Side-chain edits in a minibinder against a Blautia sigma subunit

The target is an RNA polymerase sigma subunit from Blautia, or possibly one domain of it. Sigma subunits direct bacterial RNA polymerase to promoters.

Target sequence: MKKEEFIEEVRAVEEMLYHTALSVLRNETDTADAVQEALLKAYENLPSLREERYFRSWLVRIFLNECYRIQRHQKKILAYEEYMDQEEAEQAASYSELYQAILLLPREQRVAVSLFYIDGFSIEEISRITGTRKSTVKTRLYRARTRLRELLGDKEEVTC

The site is largely helical. It combines nonpolar and aromatic side chains with charged ones, and includes a short loop whose backbone is available for hydrogen bonding. The binder is a helical protein of 75 residues.

Starting binder sequence: SEHEKRAKEFIRQVLVALYLRLELHGLKDLKEIRKRLIALGIKLFMEKGFSKKEAEEFAKEQADIVMAKLDELDN

In silico complex, binder last:
Amino acid sequence: MKKEEFIEEVRAVEEMLYHTALSVLRNETDTADAVQEALLKAYENLPSLREERYFRSWLVRIFLNECYRIQRHQKKILAYEEYMDQEEAEQAASYSELYQAILLLPREQRVAVSLFYIDGFSIEEISRITGTRKSTVKTRLYRARTRLRELLGDKEEVTC
Amino acid sequence: SEHEKRAKEFIRQVLVALYLRLELHGLKDLKEIRKRLIALGIKLFMEKGFSKKEAEEFAKEQADIVMAKLDELDN
């Protein structure tokens, strides 16, 4: 893949990558840093990409690894994941209802749901990206789906 | 086109959220669910600048993708 093709492919998935990184880090500054560093690593390792059809999953795997590295460094900020302001999450763009709800999930569920519903990966692809069994991916998605239904329904109940 | 691709991806995310809310509120009629996804999809595609005919075509396509994605999880 040539440099110009790499740039075009990155632009095509840029929003996906940002949202995936944010689902792990839940911090806009660290997400921006993670995206920058992951793109540099991806470009340096571009020769290792054997087939262009795997570019999206290959790139997302690099991004997740970078996000996990940053999160390990932020041990004392891990409590932030549990205290994220629901109002702050709700102020995002018009599709933000689902996205706001995702940010309130435990990390493993956030990652699985983001990859499946937001990024459009299959359960098989998610299994490869995350290094987890397909049955585990399904369990995470089922638990996340149950929680998301509760979070999305509660907002409608408030107006009654 | 690039505009078309980005609109489809964005609108699919909105339709997933609607599906989950309809399911929570007890709507289990898949035909009615699909109908509501299409209706919202048409509105959103027209807001993105597509013609009514294009919006109808794209909304049906995205609604079917959402329905199939959720079926993938259940099977």
């Amino acid at each position: 893949m040539k440099k110009e093709e790499f740039i075009e492919e990155v632009r095509a998935v840029e929003e996906m990558l940002y949202h995936t990184a944010l689902s792990v880090l839940r911090n806009e500054t660290d997400t921006a840093d993670a995206v920058q560093e992951a793109l540099l690593k991806a470009y340096e390792n571009l020769p290792s990409l054997r087939e262009e059809r795997y570019f999206r999953s290959w790139l997302v795997r690099i991004f997740l690894n970078e996000c996990y590295r940053i999160q390990r460094h932020q041990k004392k900020i891990l409590a932030y994941e549990e205290y994220m302001d629901q109002e702050e999450a709700e102020q995002a763009a018009s599709y933000s209802e689902l996205y706001q709800a995702i940010l309130l999930l435990p990390r493993e569920q956030r990652v699985a749901v983001s990859l499946f519903y937001i990024d459009g990966f299959s359960i098989e692809e998610i299994s490869r990206i995350t290094g987890t069994r397909k049955s585990t991916v399904k369990t995470r998605l089922y638990r996340a789906r149950t929680r998301l239904r509760e979070l999305l329904g509660d907002k409608e109940e408030v107006t009654c | 086109s690039e505009h078309e691709k980005r609109a489809k991806e964005f609108i699919r995310q909105v339709l997933v959220a609607l599906y989950l809310r309809l399911e929570l509120h007890g709507l289990k009629d898949l035909k009615e669910i699909r109908k509501r996804l299409i209706a919202l999809g048409i509105k959103l595609f027209m807001e993105k600048g597509f013609s009514k005919k294009e919006a109808e075509e794209f909304a049906k396509e995205q609604a079917d993708i959402v329905m199939a994605k959720l079926d993938e999880l259940d099977n």

Binder helix 1 lies against target L98, Y117, I118, L148 and L152, and forms salt bridges with target E97, R145 and R149. Binder helix 3 meets target F116, Y117, L141 and Y142, along with the stretch from G120 to I123.

All structures and binding effects here are computed and would need to be confirmed by experiment. Each step edits the best design so far, called the reference, and is judged against it.

1. F10→N and E23→R, both in helix 1, reduce predicted binding. Binder F10 has no consistent contact in the reference, whereas E23 forms salt bridges with target R145 and R149. An arginine facing these two positive charges would probably be repelled. However, the variant cannot be placed reliably on the target, and the edits are not tested separately. The starting design remains the reference.

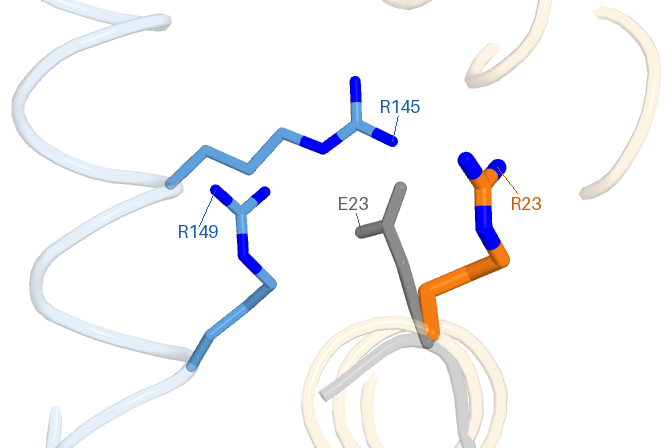
E23→R is shown near target R145 and R149 with the variant laid onto the reference pose, the old side chain in gray, the new in orange and target residues in blue. Each close-up shows one of several predicted models, with close polar atoms joined by dashes; a bond that most other predictions lack is treated as absent in the text.

2. With R6→V in helix 1 and E72→Q in helix 3, the design is expected to be a weaker binder. Binder R6 has no regular partner, while E72 rests against target I123 and hydrogen bonds to its backbone. A neutral amide may accept that bond less well than a carboxylate, but the variant's position is too uncertain to check this. Neither edit is kept.

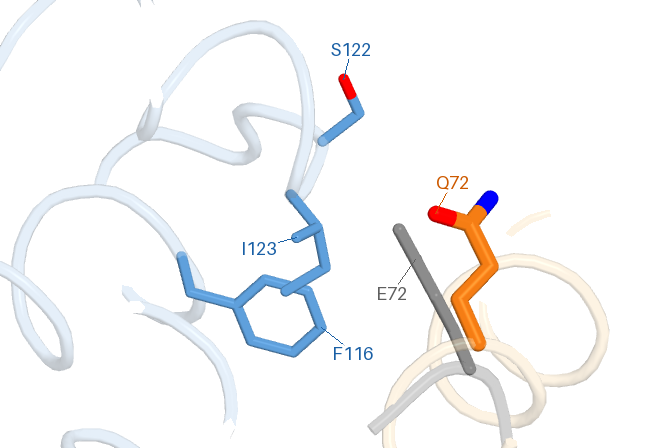
E72→Q is shown with target F116, S122 and I123.

3. Combining E72→Q with L73→F in helix 3 reduces predicted binding. In the reference, binder L73 fits among target F116, L141 and Y142, next to the contact made by E72. A rigid phenyl ring might crowd this space, although no dependable model of the complex emerges. Because E72→Q also appears in step 2, it could contribute to both losses. The reference stands.

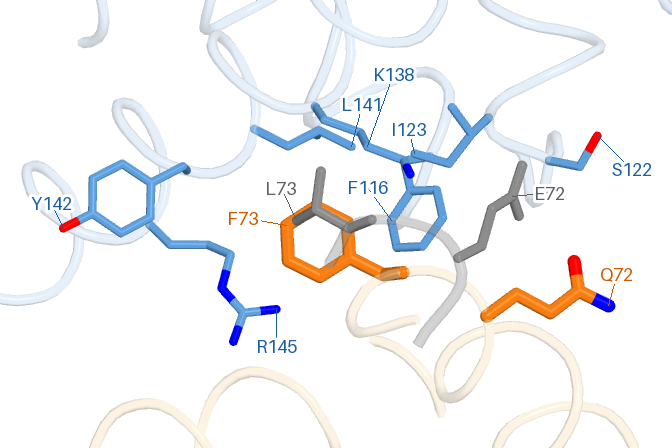
L73→F and E72→Q are shown among target residues including F116, I123, L141 and Y142.

4. The single edit V14→E in helix 1 improves predicted binding. Valine makes no lasting contact here, but glutamate reaches the backbone of target E97 and forms a hydrogen bond. This also brings it near the negative side chain of E97, so the bond, or the better solvation of a polar group, appears to outweigh the repulsion. The variant becomes the reference.

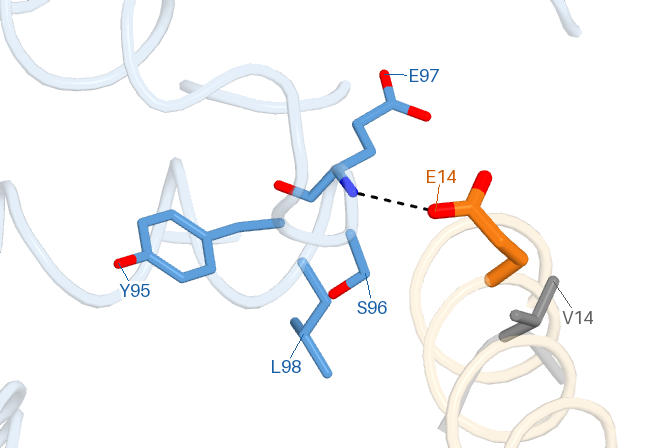
V14→E is shown beside target Y95, S96, E97 and L98.

5. Predicted binding is reduced by R6→Y in helix 1 together with K69→V in helix 3. Binder R6 only grazes target E15, whereas K69 lies against target F116 and hydrogen bonds to the backbone of G120 and F121. Valine's side chain cannot make those bonds and is less suited to a helix. That is a plausible cause, though the variant has no trustworthy binding pose. Both edits are dropped.

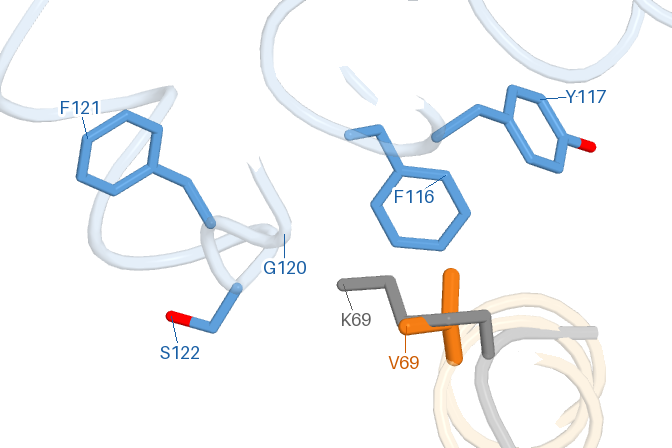
K69→V is shown with target F116, Y117 and G120 to S122.

6. K5→Y in helix 1 and L70→F in helix 3 greatly improve predicted binding. Binder position 5 trades a hydrogen bond to the backbone of target A12 for faint contacts with target A12, V13 and M16. At position 70, phenylalanine keeps leucine's contact with target Y117 and also reaches R145, which binder L20 ceases to touch. An aromatic ring suits both tyrosine and arginine neighbors, so it offers a possible explanation, but neither edit is isolated. Both are carried forward.

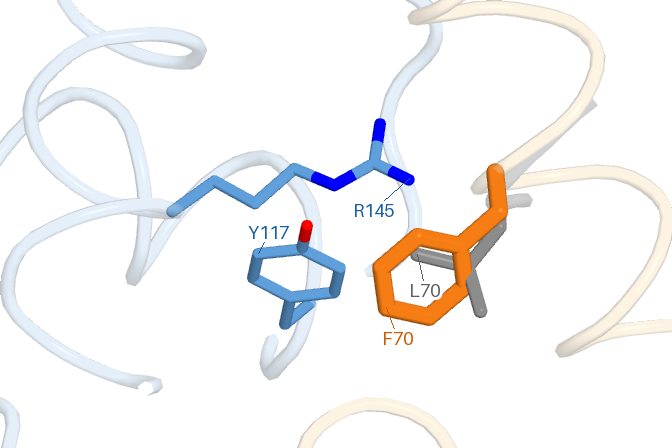
L70→F is shown with target Y117 and R145.

7. The variant carrying L20→F in helix 1 and L73→I in helix 3 is expected to be a weaker binder. Binder F20 retains leucine's contacts with target L148, R149 and L152 and adds Y117 and R145. Binder I73 stays against target R145 but exchanges L141 for F116 and Y117. The broader contact may come with a poorer fit, and either edit could be responsible. Both leucines stay.

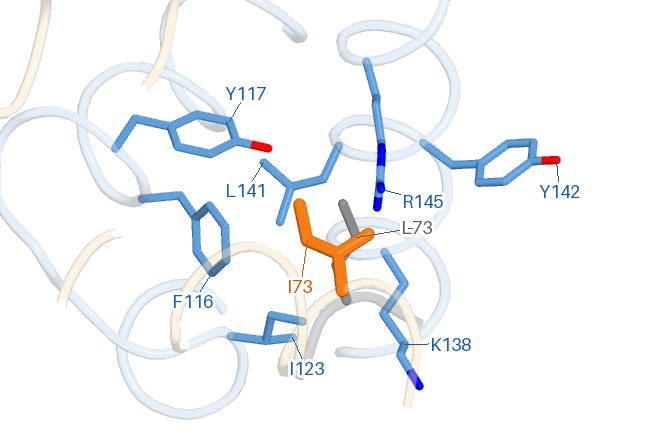
L73→I is shown among target residues including F116, Y117, L141 and R145.

8. On its own, K69→R in helix 3 reduces predicted binding. The reference lysine hydrogen bonds to the backbone of target F116, G120 and F121. Arginine lies against F116 and Y117 but keeps only the bond to F121. Since the charge is conserved, geometry probably matters: lysine's compact ammonium group seems to fit these carbonyls better than a broad, flat guanidinium. Lysine is retained.

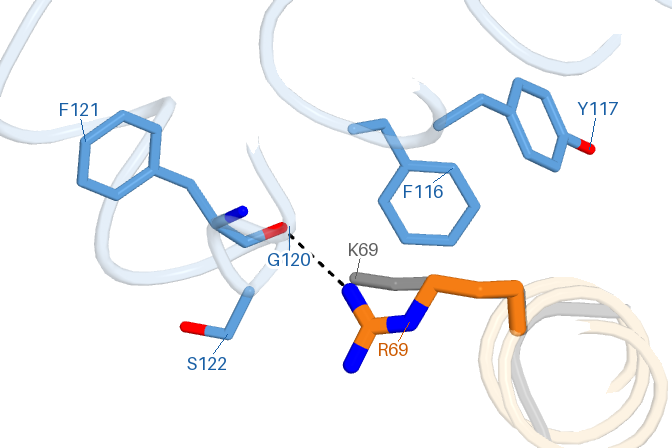
K69→R is shown beside target F116, Y117, G120 and F121.

9. When Q13→F and R21→Q are made in helix 1, predicted binding is sharply reduced. Binder F13 still touches target S96 and I118, but lacks glutamine's hydrogen bond to S96 and its contact with L98. Binder Q21 keeps the backbone bond to target L152 and touches V158, yet gives up the salt bridge to E97. Binder F10 and E14 also lose contact with target S96 and E97, respectively, suggesting that this whole polar patch loosens. The pair is discarded.

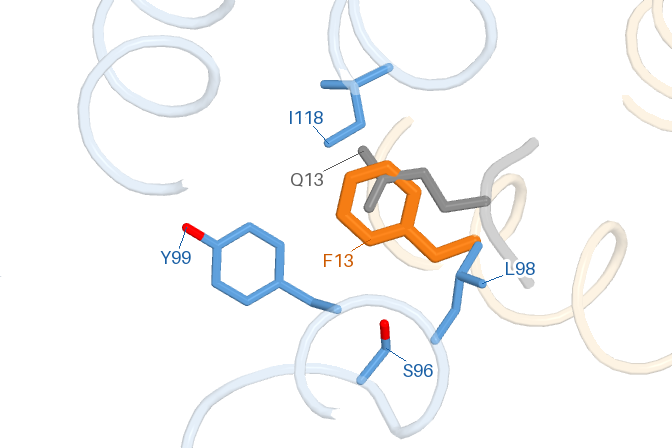
Q13→F is shown with target S96, L98, Y99 and I118.

10. K69→L in helix 3 is expected to give a weaker binder. Leucine settles against target F116 and Y117, but all of lysine's hydrogen bonds to the target backbone disappear. Read alongside step 8, this suggests that nonpolar contact cannot make up for a well-placed hydrogen bond donor. The reference keeps K69.

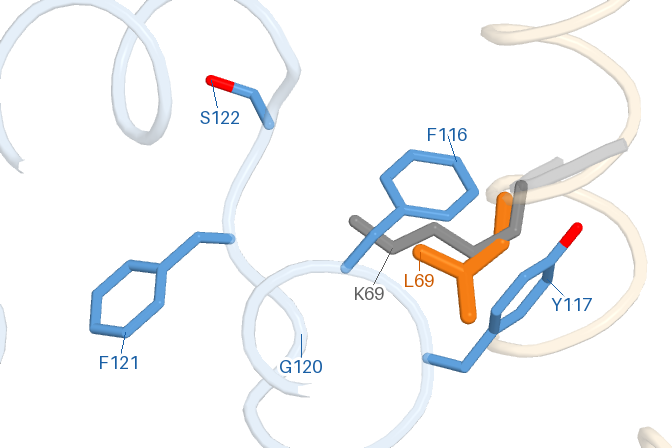
K69→L is shown near target F116, Y117, G120 and F121.

11. E14→Q in helix 1 and N75→Q at the binder's C terminus leave predicted binding essentially unchanged. Binder Q14 only brushes target S96 and E97, losing both the backbone bond and the nearby like charge, effects that may cancel. Binder position 75 bonds to target K138 through its own backbone, and this persists with the longer side chain. With no clear gain, E14 and N75 remain.

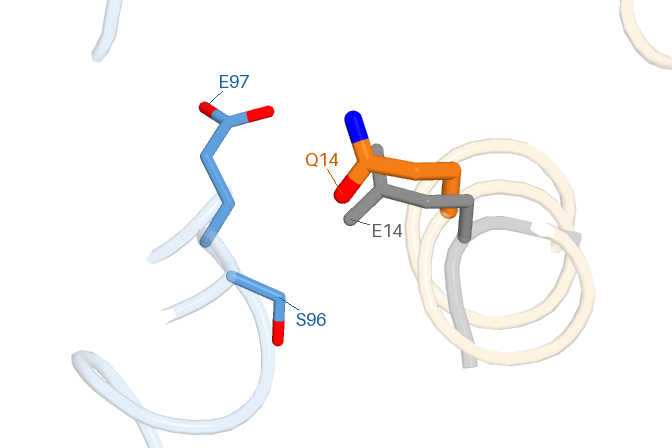
E14→Q is shown with target S96 and E97.

12. With L20→W in helix 1 and K69→M in helix 3, the design is expected to be a much weaker binder. Tryptophan adds target L98, Y117 and R145 to leucine's contacts. Methionine touches target F116 and Y117 but, like leucine in step 10, makes none of lysine's backbone bonds. Their absence probably explains part of the loss, and the bulky indole may add strain. Neither edit is adopted.

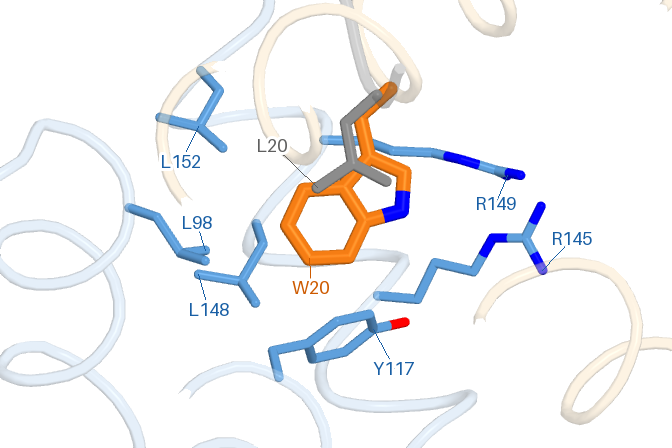
L20→W is shown among target L98, Y117, R145, L148, R149 and L152.

13. E14→Y and R21→V, both in helix 1, greatly reduce predicted binding. Tyrosine rests on target S96 instead of bonding to the backbone of E97. Valine touches target L152 and E156, but cannot reproduce arginine's salt bridge to E97 or its bond to the L152 backbone. Elsewhere, binder F10 leaves target S96, and binder E9 approaches the like-charged target D119. As in step 9, losing the links to E97 is a likely cost. The reference is retained.

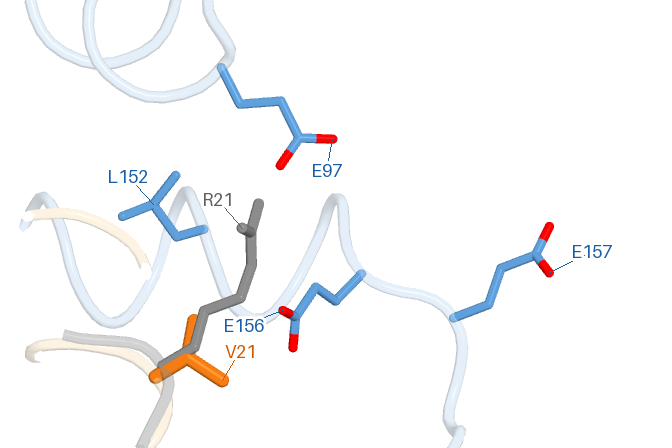
R21→V is shown with target E97, L152, E156 and E157.

14. The pair E23→L in helix 1 and E72→R in helix 3 is expected to yield a far weaker binder. Leucine cannot replace the salt bridges from binder E23 to target R145 and R149. Binder E72 sits against target S122 and I123, and arginine is a poor substitute as a hydrogen bond acceptor for the I123 backbone. These explanations rest on the reference, since the variant finds no reliable placement. Both glutamates are kept.

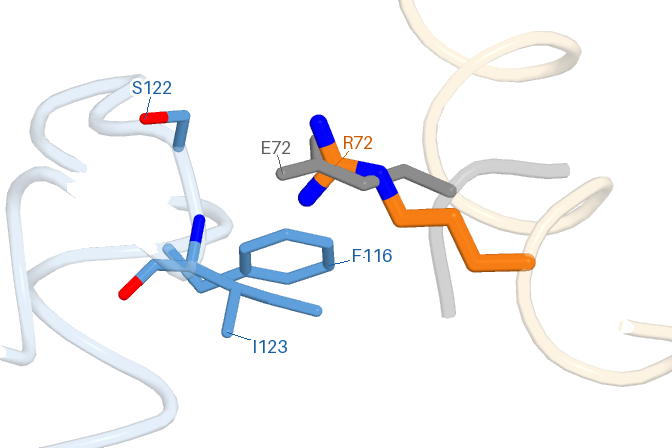
E72→R is shown near target F116, S122 and I123, with the variant laid onto the reference pose.

15. Predicted binding is improved by L24→A in helix 1 together with L40→K in helix 2. Binder L24 only skims target R149 and G153, whereas alanine sits against R149, and neighboring binder H25 gains contact with G153. The small, helix-favoring residue may allow a closer approach. Binder L40 has no regular target partner, while K40 lightly touches target E157, where its opposite charge could help. The contributions cannot be separated, and both edits enter the reference.

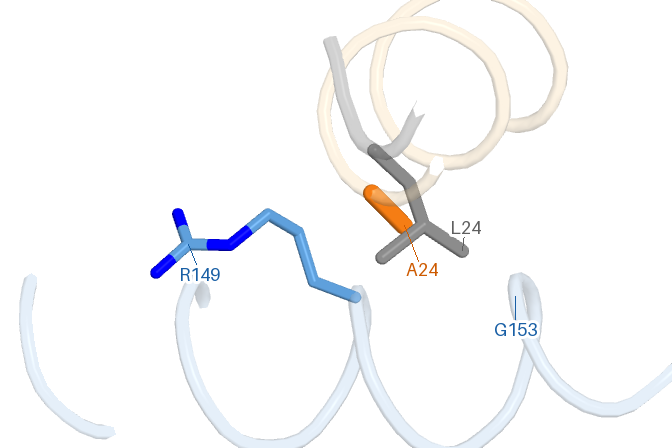
L24→A is shown beside target R149 and G153.

16. After H25→Q in helix 1, predicted binding is about the same. Glutamine gives up histidine's contact with target G153 without finding another, and the backbone of binder L73 loses its hydrogen bond to target Y142. Neither interaction therefore seems essential, which also argues against crediting the H25 contact for the gain in step 15. The reference keeps histidine.

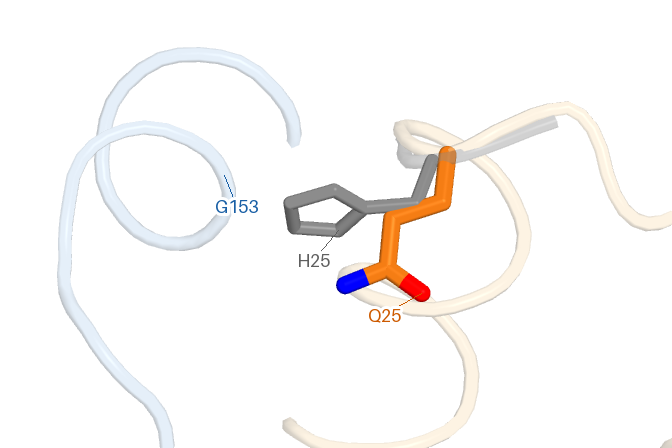
H25→Q is shown with target G153.

17. Q13→L in helix 1 and F70→Y in helix 3 reduce predicted binding. Binder L13 gains contact with target Y99 and Y117 but forfeits the hydrogen bond to S96. Binder Y70 stays on target R145 and loses Y117. Elsewhere, binder L73 gains target R145, while binder A17 separates from target L152 and R21 loses its salt bridge to target E157. Either the missing amide or the added hydroxyl could be shifting the fit. Neither edit is kept.

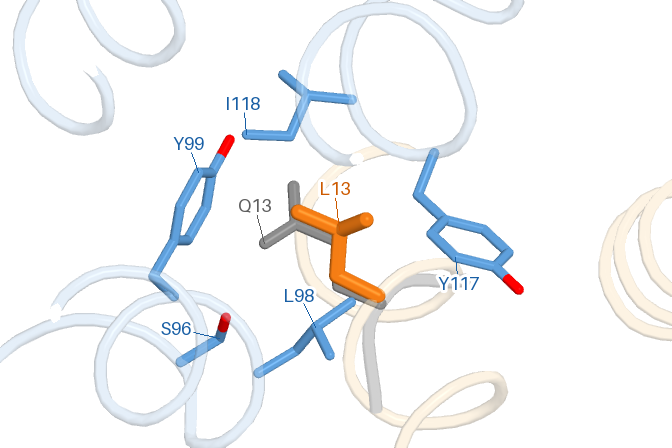
Q13→L is shown among target S96, L98, Y99, Y117 and I118.

The best design overall is the reference established in step 15. It carries K5→Y, V14→E, L24→A, L40→K and L70→F. Its interface is modelled with confidence, and it is expected to be a much stronger binder than the starting design.

Final binder sequence: SEHEYRAKEFIRQELVALYLRLEAHGLKDLKEIRKRLIAKGIKLFMEKGFSKKEAEEFAKEQADIVMAKFDELDN

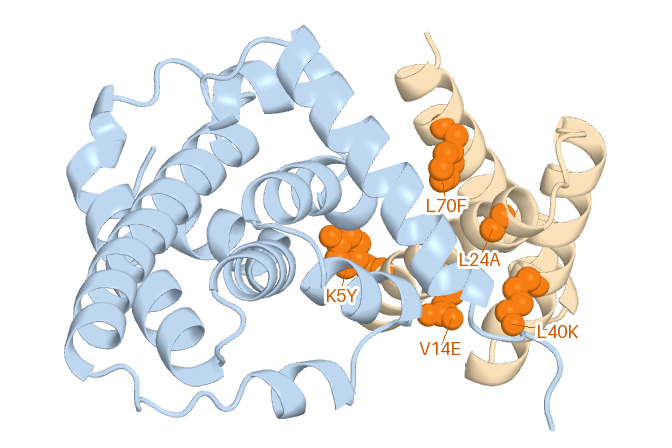
The whole final complex is shown with the target in pale blue, the binder in pale orange and the side chains that differ from the start as orange spheres.

For this target, the predictions favor a closely fitted nonpolar center bordered by specific polar contacts. On binder helix 1, V16, A17 and L20 cover target L98, Y117, L148 and L152. Around them, the favored designs have glutamine at 13 for target S96, arginine at 21 for target E97 and E157, and glutamate at 23 for target R145 and R149. Position 14 appears to prefer a polar side chain, with glutamate favored over valine and glutamine apparently tolerated. A small residue at 24 is favored in combination with lysine at 40.

On binder helix 3, the clearest preference is for lysine at 69, bonding to the target backbone around F116 and F121. The predictions also favor phenylalanine at 70 against target Y117 and R145, glutamate at 72 for the backbone of target I123, and leucine at 73 among target F116, L141 and Y142. Binder D74 adds a salt bridge to target R145, though it is never varied.

The predictions argue against removing the charges at binder positions 21, 23 and 72, making 13 or 69 nonpolar, or putting large aromatic rings at 20 or 73. Except at 69, these cautions rest on paired edits and are less certain for any single position. Throughout, touching more of the target is not enough to improve predicted binding, and the favored designs keep their main salt bridges and backbone hydrogen bonds in place.